The site on this bacterial cupin domain-containing protein is made mostly of loops, where prolines and a few hydrophobic side chains sit among glutamines, charged groups and exposed backbone. A binder has to cover the scattered nonpolar patches while finding hydrogen-bond partners for the polar groups it takes away from water. Ours is a nanobody, and all its structures and binding effects, however plausible, are predictions rather than measurements.

The target sequence: MQITRNTLDTVAGPADWFTGTVYVDTIAGPTQVSPVGAAAVHFTPGARTAWHMHPHGQTIWVTEGVGLCQREGGPIEVIRPGDRVFFEPGENHWHGAAPTRLMTHVAIQQADEQGKPVDWGRHVSDDEYAQAPSLEEGGR

The starting nanobody: EVQLVESGGGVVQPGGSLRLSCVASRIDIKDYYMAWYRQTPGNQRDWLATITYKDIASYADSVKGRFTVSRDNAKNTVYLQMNSLRPEDTALYYCRDNQEGYWGQGTLVTVSS

The predicted pose of the binder on its target:
Amino acid sequence: MQITRNTLDTVAGPADWFTGTVYVDTIAGPTQVSPVGAAAVHFTPGARTAWHMHPHGQTIWVTEGVGLCQREGGPIEVIRPGDRVFFEPGENHWHGAAPTRLMTHVAIQQADEQGKPVDWGRHVSDDEYAQAPSLEEGGR
Amino acid sequence: EVQLVESGGGVVQPGGSLRLSCVASRIDIKDYYMAWYRQTPGNQRDWLATITYKDIASYADSVKGRFTVSRDNAKNTVYLQMNSLRPEDTALYYCRDNQEGYWGQGTLVTVSS
């Protein structure tokens, strides 16, 4: 049993993989025996990941705010606290915060047999991001 | 607790090279991801490179092709080979344990003519 206290510094998400300001708190790093990585990811309003995929899929669990996600070839979907999204292995996708709301989610993914957890693609452009559905239509 | 000690920083001319070392204790780095970050005054730490427990490296675009991360598991040490250094590479360089999130104290690199 190993306890890591909530005293470690938050890191900024790299600009190569995120648009806008994103903060990351590690929950678990992958190991050779347990190749599961997990982090709490805090998106400021309008911030989002680049397009990316995970070799064994990714689960996100929204804990705060209002988020957006999209698979390649699908519509942008609104996600809210308590929602869980599973992105299939090799599924190109992105996720982030709504334009005027922050969003926090836990991200969980498994590294592949080479220890690689993610394949990053291009940033989500402002034009692509602007295709998000209106939050006011749901009254939320 | 995990301890990380960086070394190898110094003053170098533009176009020069340095090799940073990070010696870990109280963890066995062979099982974990290890990373390098850097920080300039008044700014947050910027990610530079990660090496997996299978020796797969990834790099920030700003350093790709110039920096190489590696490890020696027998010495419990992570390295950052920095080539073609530029004035904008001037920073405090940190090693990080990506499993639990411990930091070293940093080693200063200054690139100036």

Numbering runs sequentially along each chain, not by an antibody scheme. At the start, CDR1 and CDR2 meet the target loops around Pro30 and Gly115, CDR3 reaches Leu8, Thr26 and Gly29, and the framework lies along the stretch from Asp9 to Trp17. Each mutant is made from the current lead, the best design so far, and compared with it.

The first mutation is Tyr53 to Ser in CDR2. The tyrosine lies against the target's Pro30, Thr31, Gln32 and Gly115 and hydrogen-bonds to the Thr31 backbone. Where this change is made, predicted affinity falls steeply. No reliable pose emerges, but serine is presumably too short to bridge the two loops.

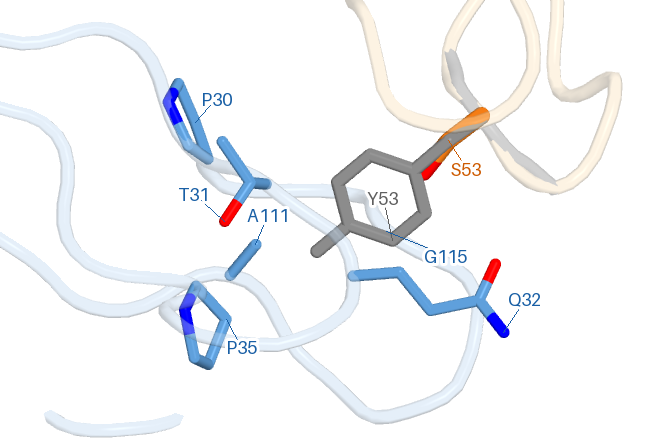
Tyr53 to Ser overlaid on the earlier pose, with the old side chain gray, the new one orange, and target residues including Pro30, Thr31 and Gly115 blue. Only one of the repeated predictions is pictured each time, with dashes for its possible hydrogen bonds; the text goes by what most predictions agree on, which may be fewer bonds.

In CDR3, Gly101 to Met adds a long, flexible side chain where the binder only grazes the target's Leu8. The computed outcome is a greatly destabilized complex. The mutant cannot be placed with confidence; there may be little room here, or the loop may need glycine's backbone freedom.

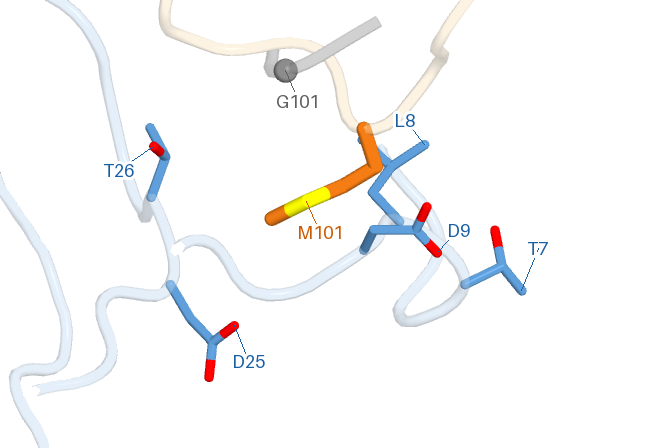
Gly101 to Met overlaid on the earlier pose, near target Leu8, Asp9 and Thr26.

Gly101 to Trp offers the same lightly touched Leu8 a broad aromatic face. The predicted verdict is strongly destabilizing. There is no trustworthy pose to inspect, though crowding or loop strain could outweigh anything the indole gains by burial.

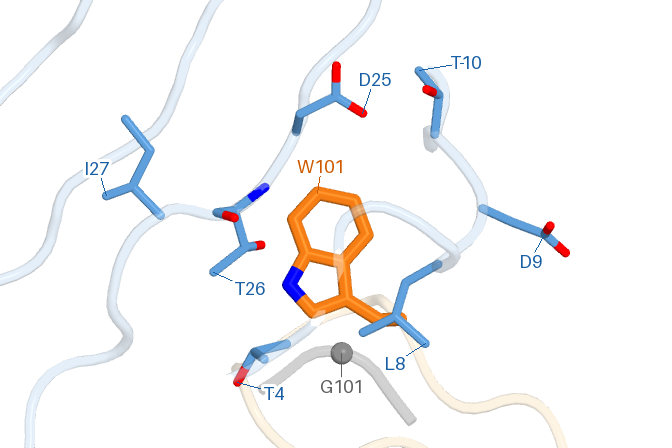
Gly101 to Trp on the earlier pose, with target Thr4, Leu8, Asp25 and Ile27.

Next door, Tyr102 to Leu replaces the ring that rests on the target's Leu8. This renders the binder neither more nor less potent in the prediction, so tyrosine stays. Leucine hardly reaches Leu8, and binder Arg96 loses its hydrogen bond to Thr26. Binder Thr52 and Asn98, however, gain bonds to the backbones of Gln114 and Pro30 respectively, which may compensate.

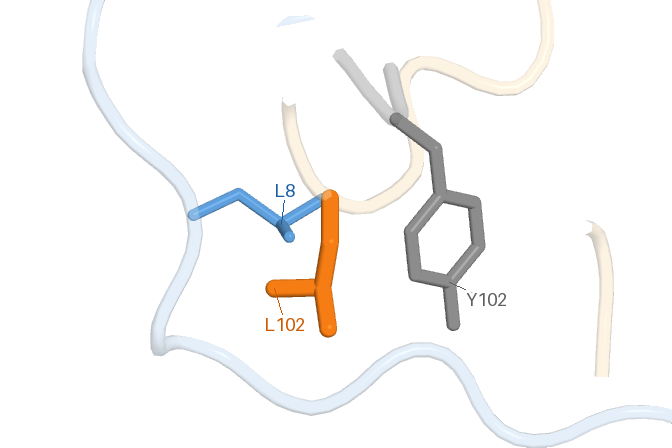
Tyr102 to Leu beside target Leu8.

Tyr53 to Leu puts a branched aliphatic group in place of the ring spanning the target's Pro30 and Gly115 loops. Checked in silico, it looks like a major downgrade. No convincing complex is found, which suggests that hydrophobicity is not enough without tyrosine's reach, flat face or hydroxyl.

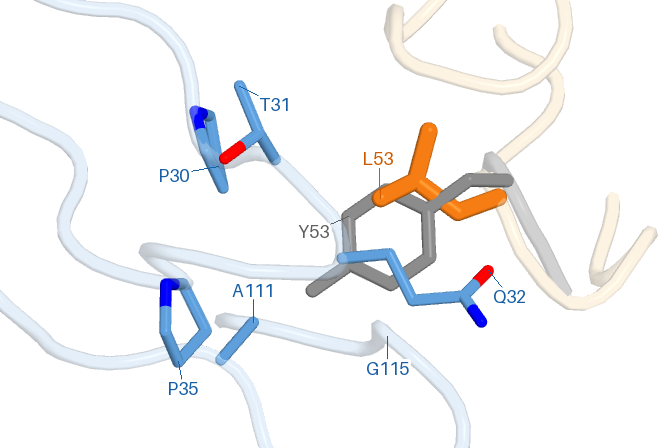
Tyr53 to Leu on the earlier pose, among target Pro30, Thr31, Gln32 and Gly115.

In CDR1, Tyr33 to Trp enlarges a ring that contacts the target's Pro30 and Pro117 and hydrogen-bonds to the Gly115 backbone. As modelled, the mutant performs like the current lead and is not adopted. Tryptophan keeps both prolines and trades the hydrogen bond for packing against Gly115, apparently an even exchange. Either aromatic face is a natural partner for proline rings.

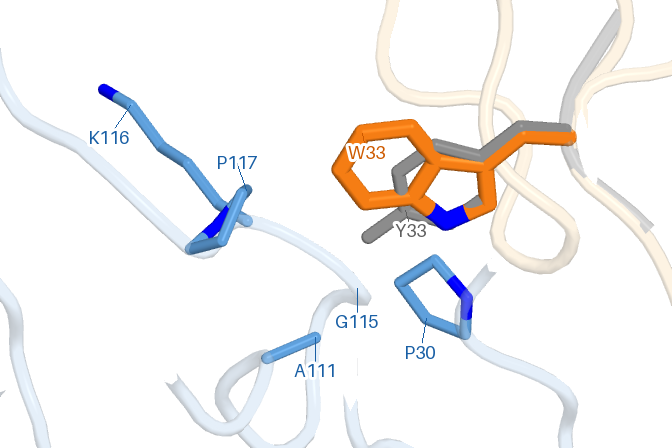
Tyr33 to Trp with target Pro30, Gly115 and Pro117.

Gly101 to Glu brings a negative charge to the position that skims the target's Leu8. With this mutation, predicted affinity drops. Glutamate does contact Thr4 and Leu8, but binder Arg96 loses its bond to Thr26 and binder Trp103 comes off Val11. Accommodating a side chain here seems to cost the neighbours their contacts.

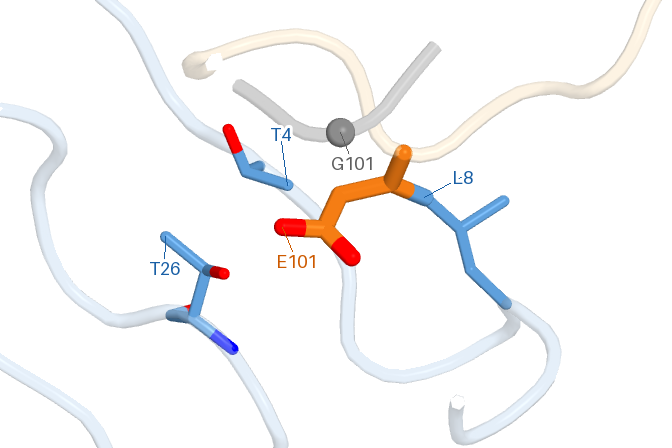
Gly101 to Glu with target Thr4, Leu8 and Thr26.

Gly101 to Leu replaces glycine's glancing contact with a possible hydrophobic partner for the target's Leu8. The outcome is a severely destabilized complex in the calculation, with no dependable pose. Since flexible, aromatic, acidic and branched replacements all lose, glycine's small size or flexibility is probably what counts.

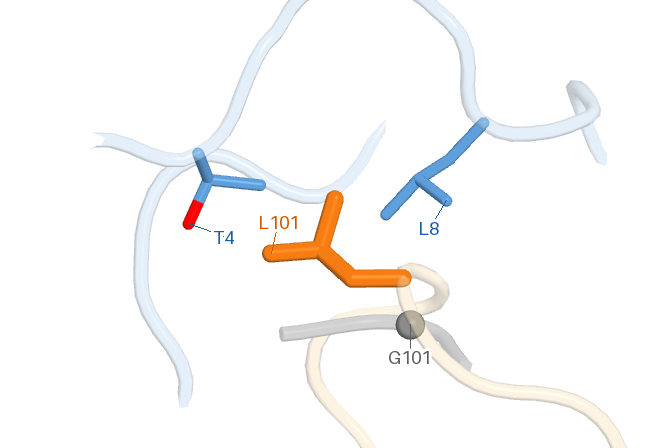
Gly101 to Leu on the earlier pose, near target Thr4 and Leu8.

Back in CDR2, Lys54 to Val shortens and neutralizes a side chain lying along the target's Gln114. The computed verdict is heavily destabilizing for binding. The mutant's position is uncertain, and the old contact alone hardly explains so large a loss. Lysine's charge may suit the nearby target Glu113, or valine's branching may strain the loop.

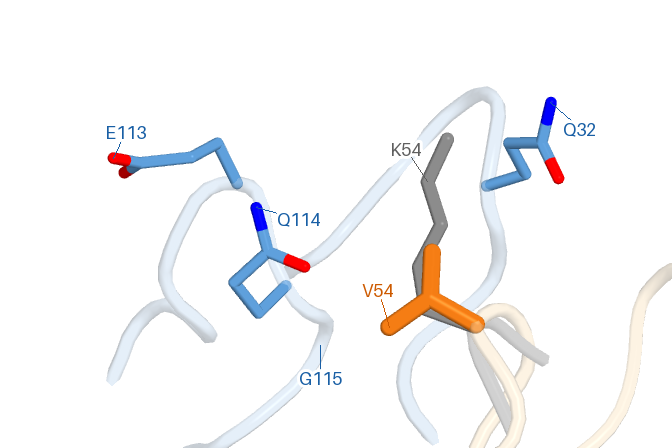
Lys54 to Val on the earlier pose, with target Gln32, Glu113 and Gln114.

Tyr53 to His sets a smaller polar ring where tyrosine touches the target's Pro30 to Gln32 stretch and Gly115. It is predicted to render the binder far less potent. No secure pose results; histidine is aromatic and can hydrogen-bond, but probably cannot reproduce tyrosine's fit across both loops.

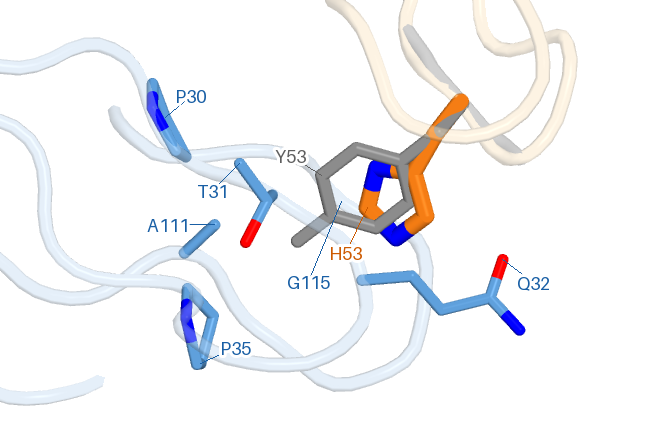
Tyr53 to His on the earlier pose, beside target Pro30, Thr31 and Gly115.

Tyr53 to Arg supplies a long, charged hydrogen-bond donor in place of the ring bonded to the target's Thr31 backbone. In silico this looks like a large downgrade, again without a credible pose. Taken with serine, leucine and histidine, it implies that this spot needs tyrosine's particular combination of shape and polarity.

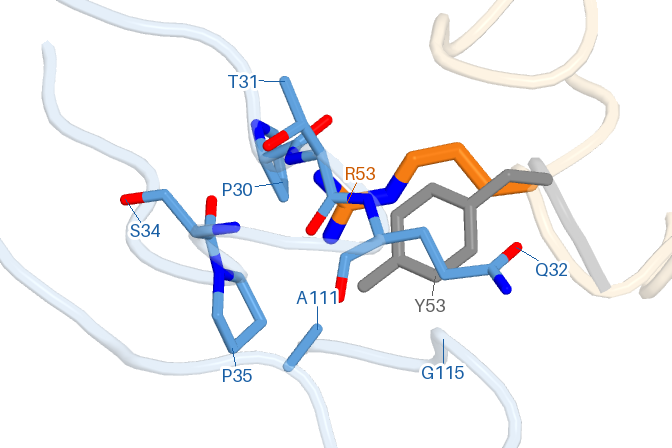
Tyr53 to Arg on the earlier pose, with target Pro30, Thr31, Ser34 and Gly115.

Further along CDR2, Ile56 to Tyr changes a residue that leans on the target's Gln114. Assessed computationally, the mutant outperforms the starting design and becomes the current lead. Tyrosine packs against target Lys116, and binder Thr52 gains a hydrogen bond to the Gln114 backbone. The ring probably suits lysine's long methylene chain; the Thr52 bond may help too, though it also appeared with Tyr102 to Leu for no net gain.

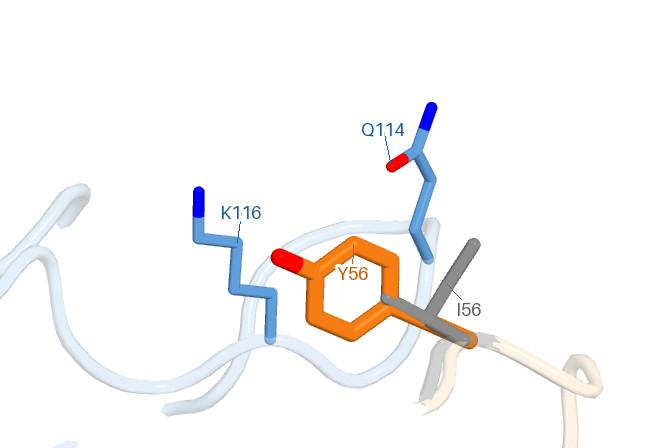
Ile56 to Tyr with target Gln114 and Lys116.

With Tyr56 in place, Tyr32 to Glu swaps the CDR1 ring resting on the target's Thr31 for a carboxylate. Where this is done, expected affinity plunges. No pose is firm enough to interpret, but lost packing and the cost of partly burying a charge are both plausible causes.

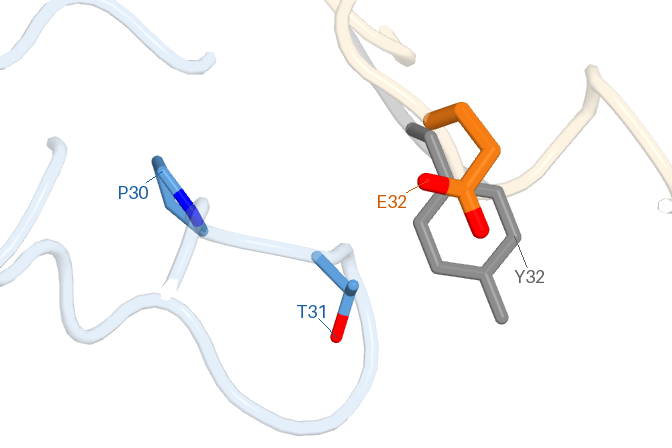
Tyr32 to Glu on the earlier pose, next to target Pro30 and Thr31.

In CDR3, Asn98 to Gly removes a side chain that only brushes the target's Thr26, Gly29 and Pro30. The predicted outcome is a more stable complex, and this mutant, carrying Tyr56 and Gly98, becomes the current lead. Glycine itself just skims Gly29, while binder Lys54 gains contact with Gln32 and binder Tyr33 loses Pro117. These contacts do not clearly explain the gain; perhaps the loop settles more easily without a poorly engaged amide.

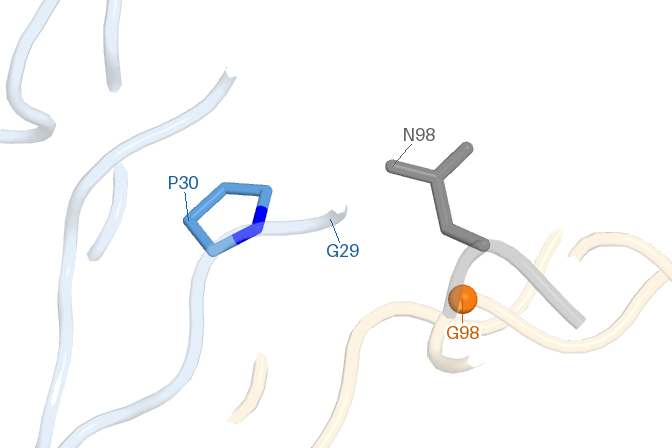
Asn98 to Gly beside target Gly29 and Pro30.

Tyr56 to Asn shrinks a residue that, in the current lead, both packs against and hydrogen-bonds to the target's Lys116. The modelled verdict is destabilizing, so Tyr56 stays. Asparagine still touches Lys116 but bonds to the Gln114 backbone instead. As isoleucine also does less well than tyrosine, the broad ring and its reach seem to matter.

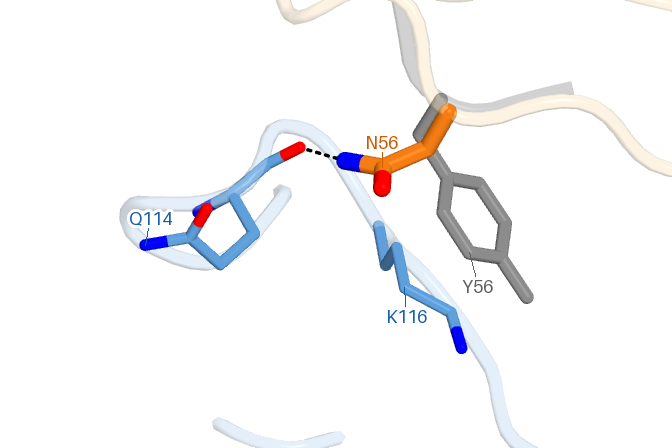
Tyr56 to Asn with target Gln114 and Lys116.

Tyr32 to Met replaces the ring on the target's Thr31 with a flexible, uncharged chain. Predicted potency is about the same, and the current lead is kept. Methionine scarcely meets Pro30, while binder Tyr53 loses its bond to Thr31 and Lys54 leaves Gln32. In return, binder Asp31 and Gln99 make backbone bonds with Gln32 and Gly29, and Tyr33 regains Pro117. The ring thus looks dispensable, which points to charge as glutamate's problem.

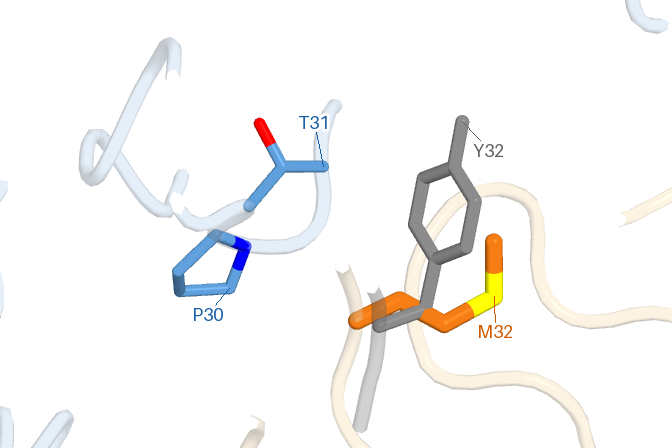
Tyr32 to Met near target Pro30 and Thr31.

Gln99 to Ile makes a CDR3 residue hydrophobic where it currently hydrogen-bonds to the target's Gln2. Checked in silico, it looks like a downgrade and is dropped. Isoleucine rests on Gly29, but the Gln2 bond is gone and binder Lys54 loses Gln32. The new packing apparently does not repay those losses.

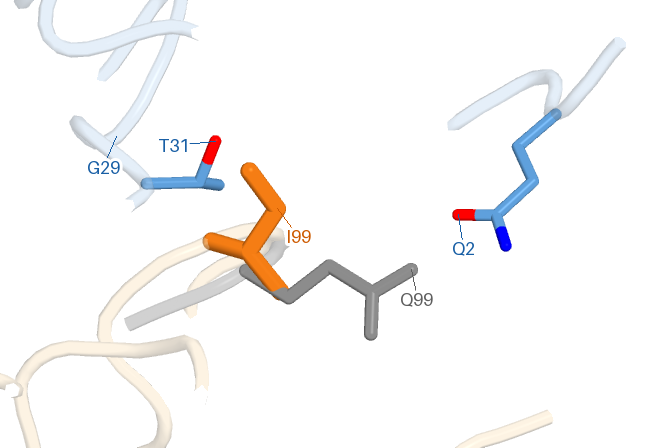
Gln99 to Ile with target Gln2, Gly29 and Thr31.

The best design overall carries Ile56 to Tyr and Asn98 to Gly. It is predicted to bind far better than the starting nanobody, although confidence in its modelled interface is only moderate.

Its sequence: EVQLVESGGGVVQPGGSLRLSCVASRIDIKDYYMAWYRQTPGNQRDWLATITYKDYASYADSVKGRFTVSRDNAKNTVYLQMNSLRPEDTALYYCRDGQEGYWGQGTLVTVSS

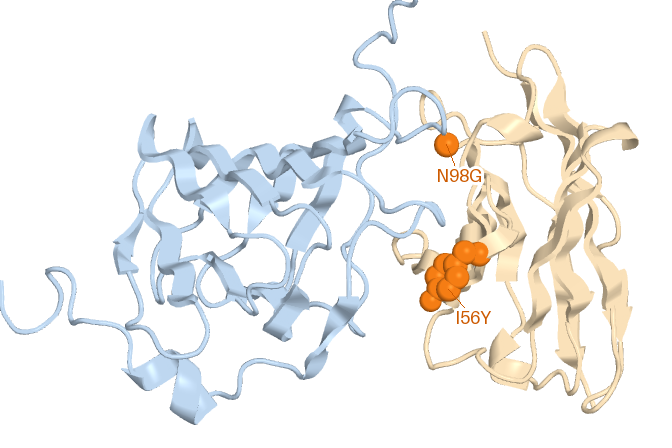
The whole final complex, with the target pale blue, the binder pale orange, and the changed residues Tyr56 and Gly98 as orange spheres.

For this target, the predictions favor aromatic residues across the Pro30 and Gly115 loops. The binder wants tyrosine at 53 to bridge them, tyrosine or tryptophan at 33 against Pro30, and tyrosine at 56 against Lys116. Beside these, Lys54 lies along Gln32 and Gln114, and Thr52 bonds to the target backbone. In CDR3, glycine is preferred at 98 and 101, and a polar glutamine at 99. Positions 32 and 102 are more forgiving, accepting methionine and leucine respectively.

The rest of the modelled interface was not probed by mutation. It includes binder Trp47 on target Pro14 and Trp17, Tyr37 and Trp103 on Val11, Arg45 in a salt bridge with Asp9, and Arg96 bonded to Thr26. The predictions argue against replacing Tyr53, adding bulk at 101, or using glutamate at 32, valine at 54, asparagine at 56 or isoleucine at 99. They also caution that a residue making little contact, such as Gly101, does not necessarily mark a space worth filling.